# A nanobody against the helical face of a MarR-family regulator

The surface covered by this nanobody was a mostly helical patch on a MarR-family transcriptional regulator from Betaproteobacteria. One helix offered long, positively charged side chains interspersed with leucines, and two helix ends lay nearby, each running into a glycine. The structures and outcomes described here are computed predictions, not experimental measurements.

Target sequence: MSLFPPPEAAAIATGSGERFIDGYLAYLLAQASSRISHEFHREVNEAGLSVTEWRVLASLSGSAGESIGSLSQLALTKQPTLSKVVQRMEQEGLVSRTRVKADRRQTVVVLTPKGLRLTEGLRERALQHQAAVLQPFGADNARMLLGMLRELLTLHPPDLSADPGEEN

Starting nanobody: QVQLVESGGGLVQPGGSLRLSCVASGFTLSGYFINWFRQAPGKEREFVAGVDTEDGSTYYADSVKGRFTVSRDDAKNTVYLQMNSLKPEDTGVYYCKRFSPDLEPALWGQGTQVTVSS

This is the structural model for those sequences.
């Protein structure tokens, strides 16, 4: 029989009447992400864009350029699929490929002026949706939530040897 | 109300030419991207060519570069697709699409059939 109190982590595991998954961090994050993003993705699809196209545009916003490998990680899309999407977007004039001035062997994807106009509109709508999602928590709690999520990402770096998750 | 109507499709022999029209009603073309897509039987709809009406820039799929030209006539509220050196691979239903940077719902025309066959 143990003479020590149970570990502090055990105190977090259950609430009265709750299932295991109701307090499980990974489940909560996956469900929250799915429900929140699904709301905005309907608007994206109605406007005639795929979710992957939206993610590419969002990943390039404020960037000097991203490789296909980097975009695969940022857009949560496997490289073969992403490469085909980028090719179509390039043909439509939304993005272009350019060589990096510091390393001419390296090619990155950048927004064109057409892509920039579209991305600015989408970003504004995404920020409005995010504000609506966060509004019930108030400004201080919303800021704390975003800060803790960013810290979680820093503490759990990606596995660069594995394929990223697919879009819905 | 608001709509796009394509016309100018038909049967043509390989190497021939066609000019498609996309007429806008209920809105003016300025401020939108107007794109042409095509769909062959059993295939996905694919981008062909388009124009950004803000700056007049045009864009082309690799398979049509040098053969197809997008133009517009703002007085007629119309976008054209001039198709030269047509190949059997260009066969399909051609659609025009209005695409808005302001996330208005996409608007598609009904399509016009292009058939390239000997």
């Amino acid at each position: 029989m143990s003479l020590f109190p149970p570990p502090e982590a055990a105190a977090i595991a259950t609430g009265s009447g709750e299932r295991f998954i109701d307090g499980y961090l990974a489940y909560l994050l996956a469900q929250a992400s799915s429900r929140i993003s699904h709301e905005f993705h309907r608007e994206v699809n109605e406007a005639g864009l795929s979710v992957t196209e939206w993610r590419v545009l969002a990943s390039l916003s404020g960037s000097a350029g991203e490789s296909i490998g980097s975009l695969s990680q940022l857009a949560l899309t496997k490289q073969p699929t992403l490469s085909k999407v980028v090719q179509r977007m390039e043909q439509e004039g939304l993005v272009s490929r350019t060589r990096v001035k510091a390393d001419r062997r390296q090619t990155v994807v950048v927004l064109t002026p057409k892509g920039l106009r579209l991305t600015e509109g989408l970003r504004e709508r995404a920020l409005q949706h995010q504000a609506a999602v966060l509004q019930p928590f108030g400004a201080d709690n919303a800021r704390m939530l975003l800060g803790m999520l960013r810290e979680l990402l820093t503490l759990h770096p990606p596995d660069l040897s594995a394929d990223p998750g697919e879009e819905n | 109300q608001v709509q796009l109507v394509e016309s100018g499709g038909g049967l043509v022999q390989p190497g021939g030419s066609l000019r498609l029209s996309c007429v806008a009603s209920g809105f003016t073309l300025s401020g939108y991207f107007i794109n042409w897509f095509r769909q062959a039987p059993g295939k996905e709809r694919e981008f062909v060519a388009g124009v950004d009406t803000e700056d007049g820039s045009t864009y082309y799929a690799d398979s049509v570069k040098g053969r197809f030209t997008v133009s517009r006539d703002d007085a007629k509220n119309t976008v054209y697709l001039q198709m030269n050196s047509l190949k059997p691979e260009d066969t399909g239903v051609y659609y025009c699409k209005r695409f808005s940077p302001d996330l208005e719902p996409a608007l598609w025309g009904q399509g016009t059939q292009v058939t390239v066959s000997s």

Numbering runs sequentially along each chain, without an antibody scheme. Every mutation was made in the nanobody and judged against the baseline, the best design up to that step.

## CDR3 and CDR2 across the patch

The predicted binding call for tyrosine in place of Phe99, with lysine in place of Ala106, was a loss. Phe99 had rested against the target's Ala47, Gly48, Leu49 and Leu118, while Ala106 had hydrogen-bonded backbone to backbone with target Glu46. The variant could not be placed reliably, so neither mutation could be singled out.

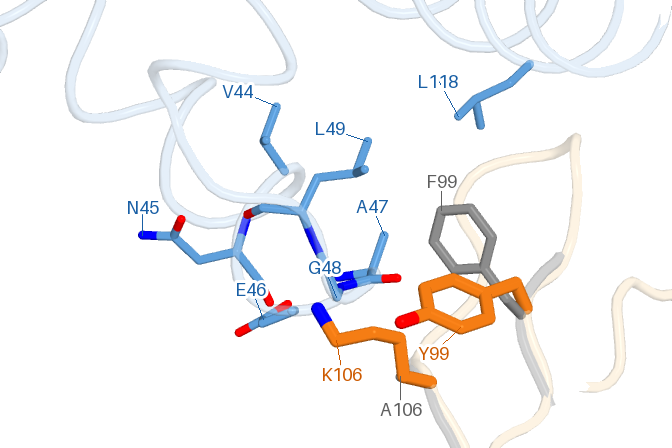
Tyr99 and Lys106 overlaid on the baseline pose near target Glu46 to Leu49 and Leu118, with old side chains gray, new ones orange and target residues blue. Only one of the repeated predictions is pictured each time, with dashes for its possible hydrogen bonds; some don't hold up in repeat predictions, and the text doesn't count them.

Asparagine in place of Asp52 was likely a setback. The CDR2 aspartate had formed a salt bridge with target Arg117, and the variant had no dependable pose. Asparagine is similar in shape but neutral, which suggested that the charge mattered.

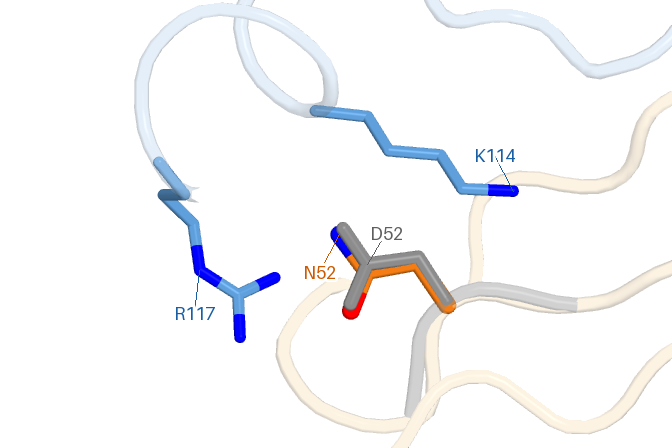
Asn52 overlaid on the baseline pose near target Lys114 and Arg117.

Owing to serine in place of Asp102, the modelled complex strengthened, and this became the baseline. The aspartate had only grazed target Arg125, and serine made no lasting contact, so the contacts left the gain unexplained.

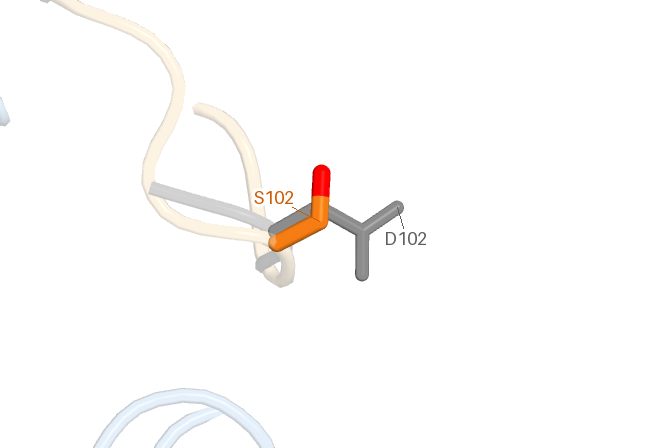
Ser102 replacing aspartate, with no target residue near enough to draw.

The computed verdict on serine in place of Lys97, with valine in place of Leu103, was greatly reduced binding. Lys97 had hydrogen-bonded to the backbone of target Gly48, and Leu103 had nestled against target Ala47, Leu122 and Arg125. No convincing pose emerged; either shorter side chain might have been responsible.

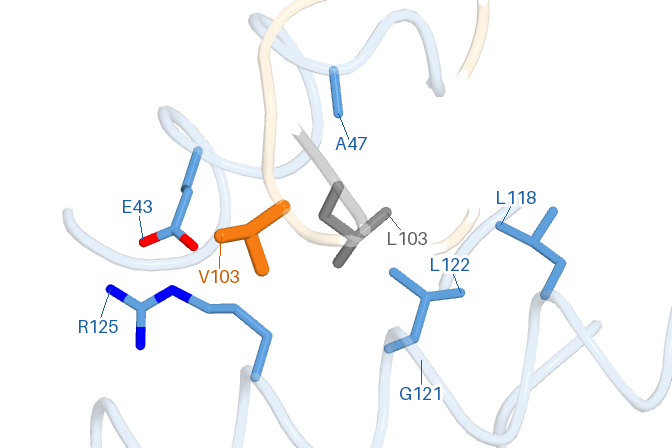
Val103 overlaid on the baseline pose near target Ala47, Leu122 and Arg125.

For alanine in place of Pro101, with glycine in place of Leu103, the predicted call was a large loss. Pro101 had skimmed the target's Arg117, Leu118 and Gly121, and Leu103 had supplied hydrophobic contact. The variant's position was uncertain, perhaps because CDR3 had lost a side chain and become floppier.

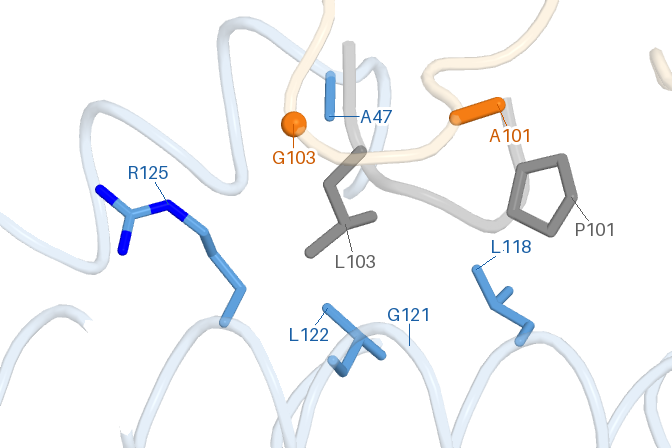
Ala101 and Gly103 overlaid on the baseline pose near target Leu118, Gly121, Leu122 and Arg125.

Leucine in place of Phe99, with alanine in place of Leu103, was likely an improvement, and both were carried forward. Leu99 met the target's Ala47, Gly48 and Leu118 more lightly than phenylalanine had, and both positions 103 and 106 lost their packing with target Ala47. Ala103, however, stayed against target Leu122 and Arg125 and added a backbone hydrogen bond to the latter. The smaller pair may have let the loop settle closer to the helix.

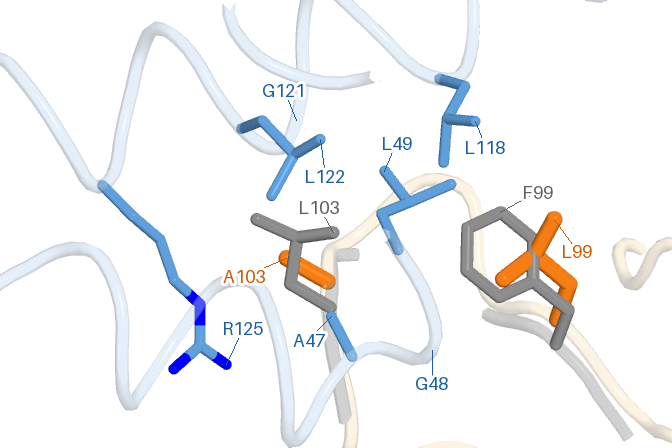
Leu99 and Ala103 near target Ala47, Gly48, Leu118, Leu122 and Arg125.

With arginine in place of Glu104, the modelled complex stayed about as before, and the baseline stood. Both side chains merely brushed target Ala47 and Arg125, with arginine also reaching target Glu46. The position seemed too peripheral for a charge reversal to matter.

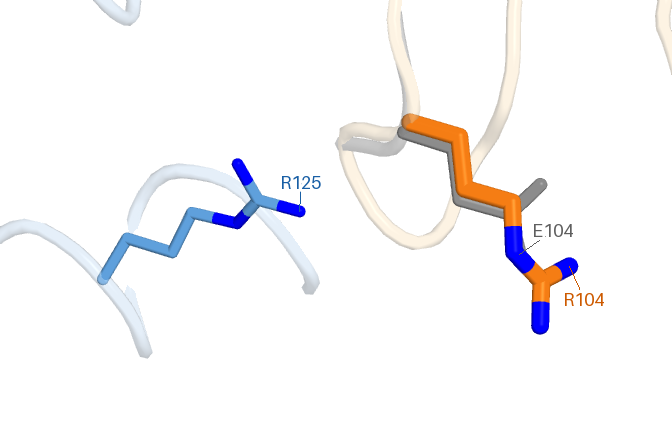
Arg104 beside target Arg125.

The predicted verdict on alanine in place of Pro101, with glycine in place of Ala103, was sharply reduced binding. Ala101 kept contact with target Arg117 and gained a backbone hydrogen bond with target Gly121. Gly103 lost the packing against target Leu122 and Arg125 and the hydrogen bond to Arg125, making it the likelier cause.

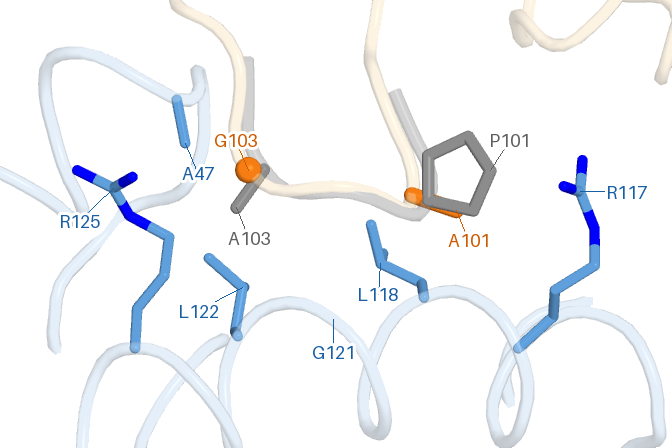
Ala101 and Gly103 near target Arg117, Gly121, Leu122 and Arg125.

## CDR2 beside the target's Lys114 and Arg117

The computed call for tyrosine in place of Glu54, with glutamine in place of Tyr59, was a gain, and the pair joined the baseline. Tyr54 lay against target Arg117 as glutamate had, and aromatic rings generally pair well with arginine. Gln59 kept contact with target Glu92 and Gly93 and now hydrogen-bonded to target Lys114. Either mutation could have helped.

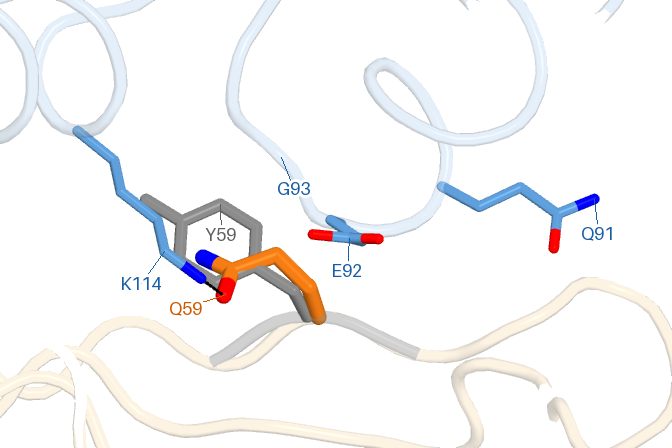
Gln59 near target Gln91, Glu92, Gly93 and Lys114.

## Loop residues facing the target's Arg117 to Gly121

Tryptophan in place of Ser100, with glutamate in place of Pro101, was likely a major setback. Ser100 had grazed target Leu118, and Pro101 now had a backbone hydrogen bond with target Gly121 in the baseline. The variant's pose was unreliable, possibly because the loop could not accommodate these side chains.

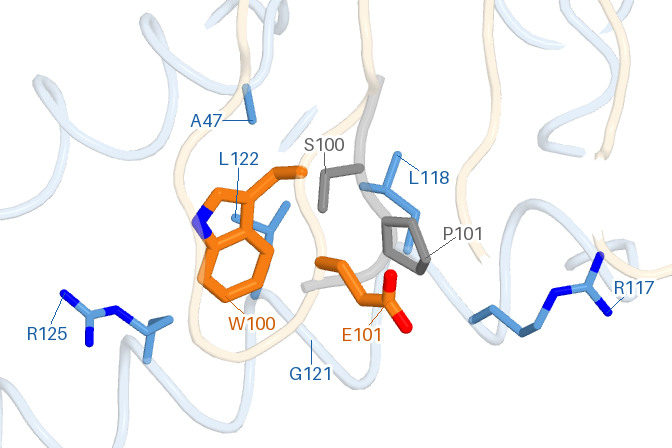
Trp100 and Glu101 near target Arg117, Leu118 and Gly121.

Owing to tryptophan in place of Pro101, with threonine in place of Ala106, the modelled complex weakened greatly. The original residues had bonded through their backbones to target Gly121 and Glu46, respectively. Larger side chains might have disturbed that close approach, but there was no trustworthy pose to confirm it.

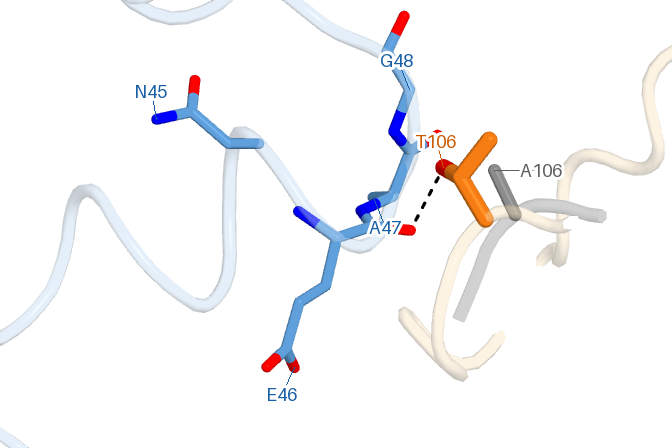
Thr106 near target Asn45, Glu46, Ala47 and Gly48.

The predicted verdict on valine in place of Tyr54, with glutamate in place of Ser100, was much reduced binding. Valine removed the ring beside target Arg117, while glutamate introduced a charge at a position near hydrophobic target Leu118. Both were plausible causes, and the resulting pose was too uncertain to separate them.

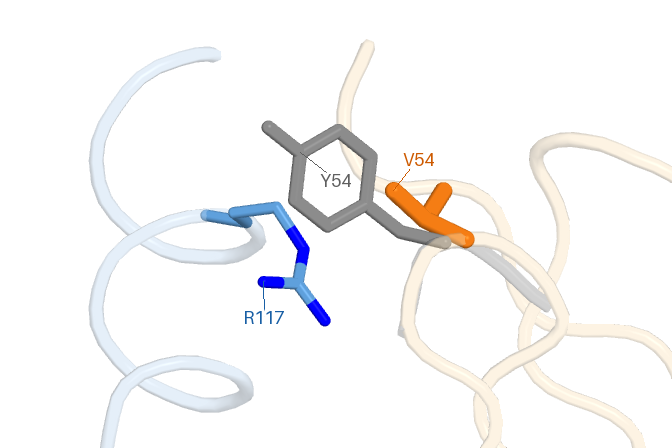
Val54 beside target Arg117.

The computed call for alanine in place of Pro101, this time alone, was essentially no change, so proline stayed. The backbone bond with target Gly121 survived, and the nanobody's Asp55 gained a salt bridge with target Arg117. The ring appeared dispensable, pointing to Gly103 as the trouble in the earlier pairings.

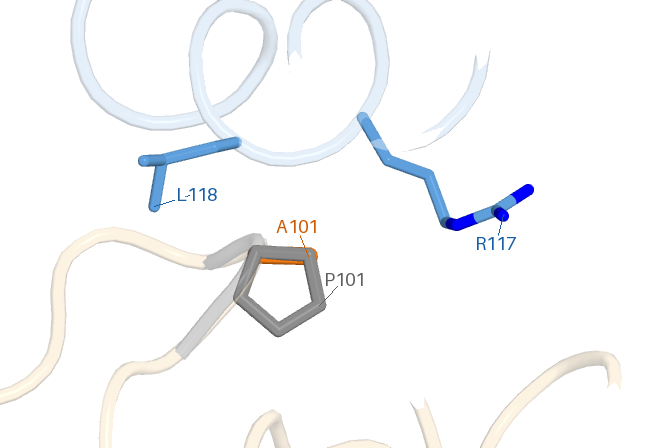
Ala101 near target Arg117 and Leu118.

Threonine in place of Ser100 was likely a severe setback. Like serine, it had only faint contact with target Leu118. The nanobody's Phe33 lost its packing with target Arg117, although its Asp55 gained a salt bridge there. One extra methyl group may have shifted the fit.

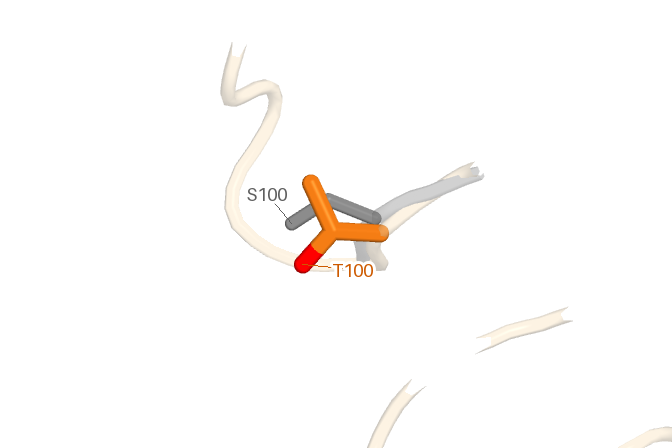
Thr100 replacing serine, with no target residue near enough to draw.

Owing to glycine in place of Ser100, the modelled complex weakened markedly. The light contact with target Leu118 persisted, but the nanobody's Phe33 again left target Arg117. Since both larger and smaller residues fared poorly, serine probably helped shape the loop, a role its direct contacts did not reveal.

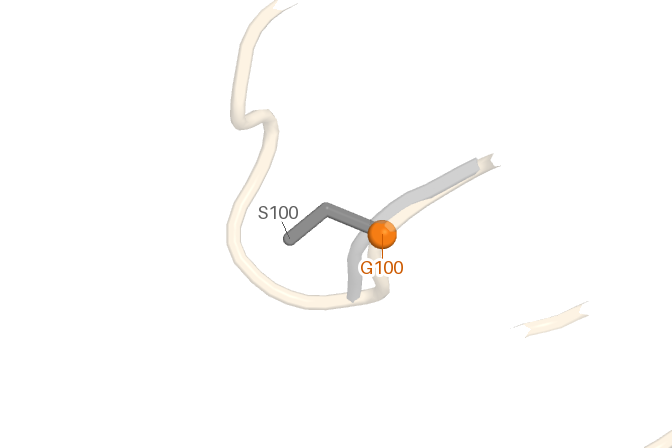
Gly100 replacing serine, with no target residue near enough to draw.

## Contacts around the target's Gly48 and Arg125

The predicted verdict on phenylalanine in place of Lys97 was reduced binding. The ring could not reproduce lysine's hydrogen bond to the backbone of target Gly48 and only brushed that residue. The nanobody's Phe33, Leu99 and Pro101 also lost contacts with target Leu118, Gly48 and Gly121, respectively, suggesting that lysine positioned its neighbours.

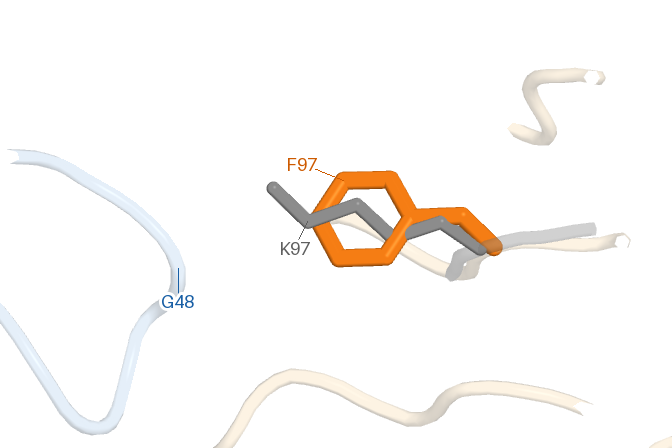
Phe97 beside target Gly48.

The computed call for proline in place of Ala103, with phenylalanine in place of Pro105, was a large loss. Ala103 had sat against target Gly121, Leu122 and Arg125, whereas Pro105 had only skimmed target Glu46 and Ala47. No credible pose remained, perhaps because moving the rigid proline within the loop distorted its backbone.

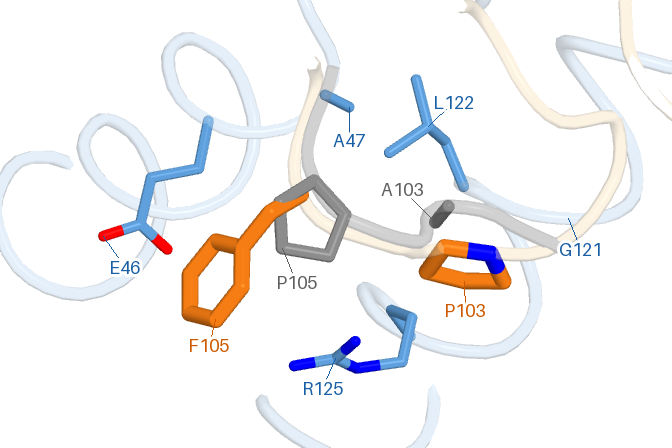
Pro103 and Phe105 overlaid on the baseline pose near target Glu46, Ala47, Leu122 and Arg125.

Valine in place of Phe33, with glycine in place of Ala103, was likely a serious setback. In CDR1, Val33 still reached target Lys114 and Leu118 but no longer Arg117. Gly103 kept the backbone hydrogen bond to target Arg125 yet lost all of alanine's packing, so both mutations thinned the interface.

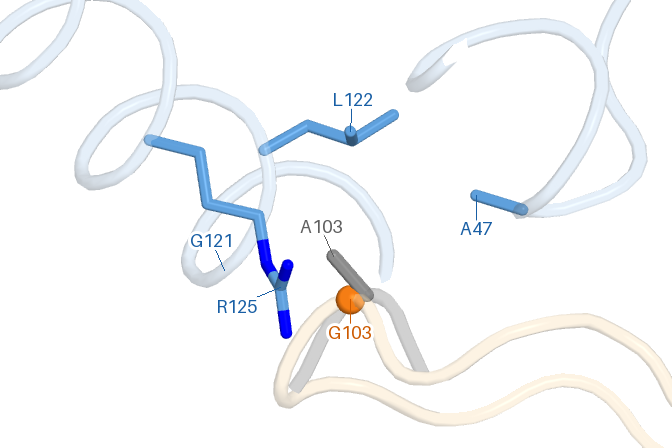
Gly103 near target Ala47, Gly121, Leu122 and Arg125.

## What this surface wants from a binder

The best design overall emerged at the ninth step and carried Tyr54, Gln59, Leu99, Ser102 and Ala103. It was predicted to bind far better than the start, with a confidently modelled interface.

Final nanobody: QVQLVESGGGLVQPGGSLRLSCVASGFTLSGYFINWFRQAPGKEREFVAGVDTYDGSTQYADSVKGRFTVSRDDAKNTVYLQMNSLKPEDTGVYYCKRLSPSAEPALWGQGTQVTVSS

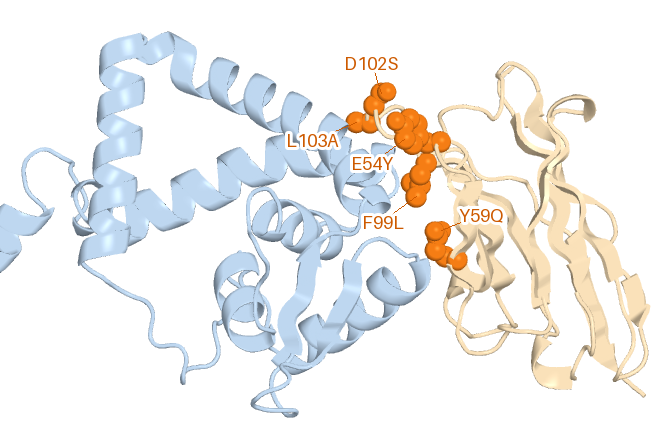
The final complex, with the target pale blue, the nanobody pale orange and the mutated side chains as orange spheres.

The predictions favored surrounding target Arg117 with a negative charge at nanobody position 52 and aromatic rings at 33 and 54, although the rings were never tested alone. Gln59 offered a hydrogen bond to target Lys114, and framework Phe47, never varied, covered target Gln91 and Glu92.

In CDR3, they favored Lys97 bonding to target Gly48, a moderate hydrophobic residue at 99, serine at 100 and 102, and alanine at 103 against target Leu122 and Arg125. Nanobody positions 101, 102, 103 and 106 made hydrogen bonds through the backbone, so loop shape probably mattered as much as side chains. Position 101 accepted proline or alanine, and 104 either charge.

The models argued against neutralizing Asp52 or replacing Lys97 or Ser100. Glycine or proline at 103 and larger residues at 101 or 106 also looked best avoided, though these appeared only in paired mutations.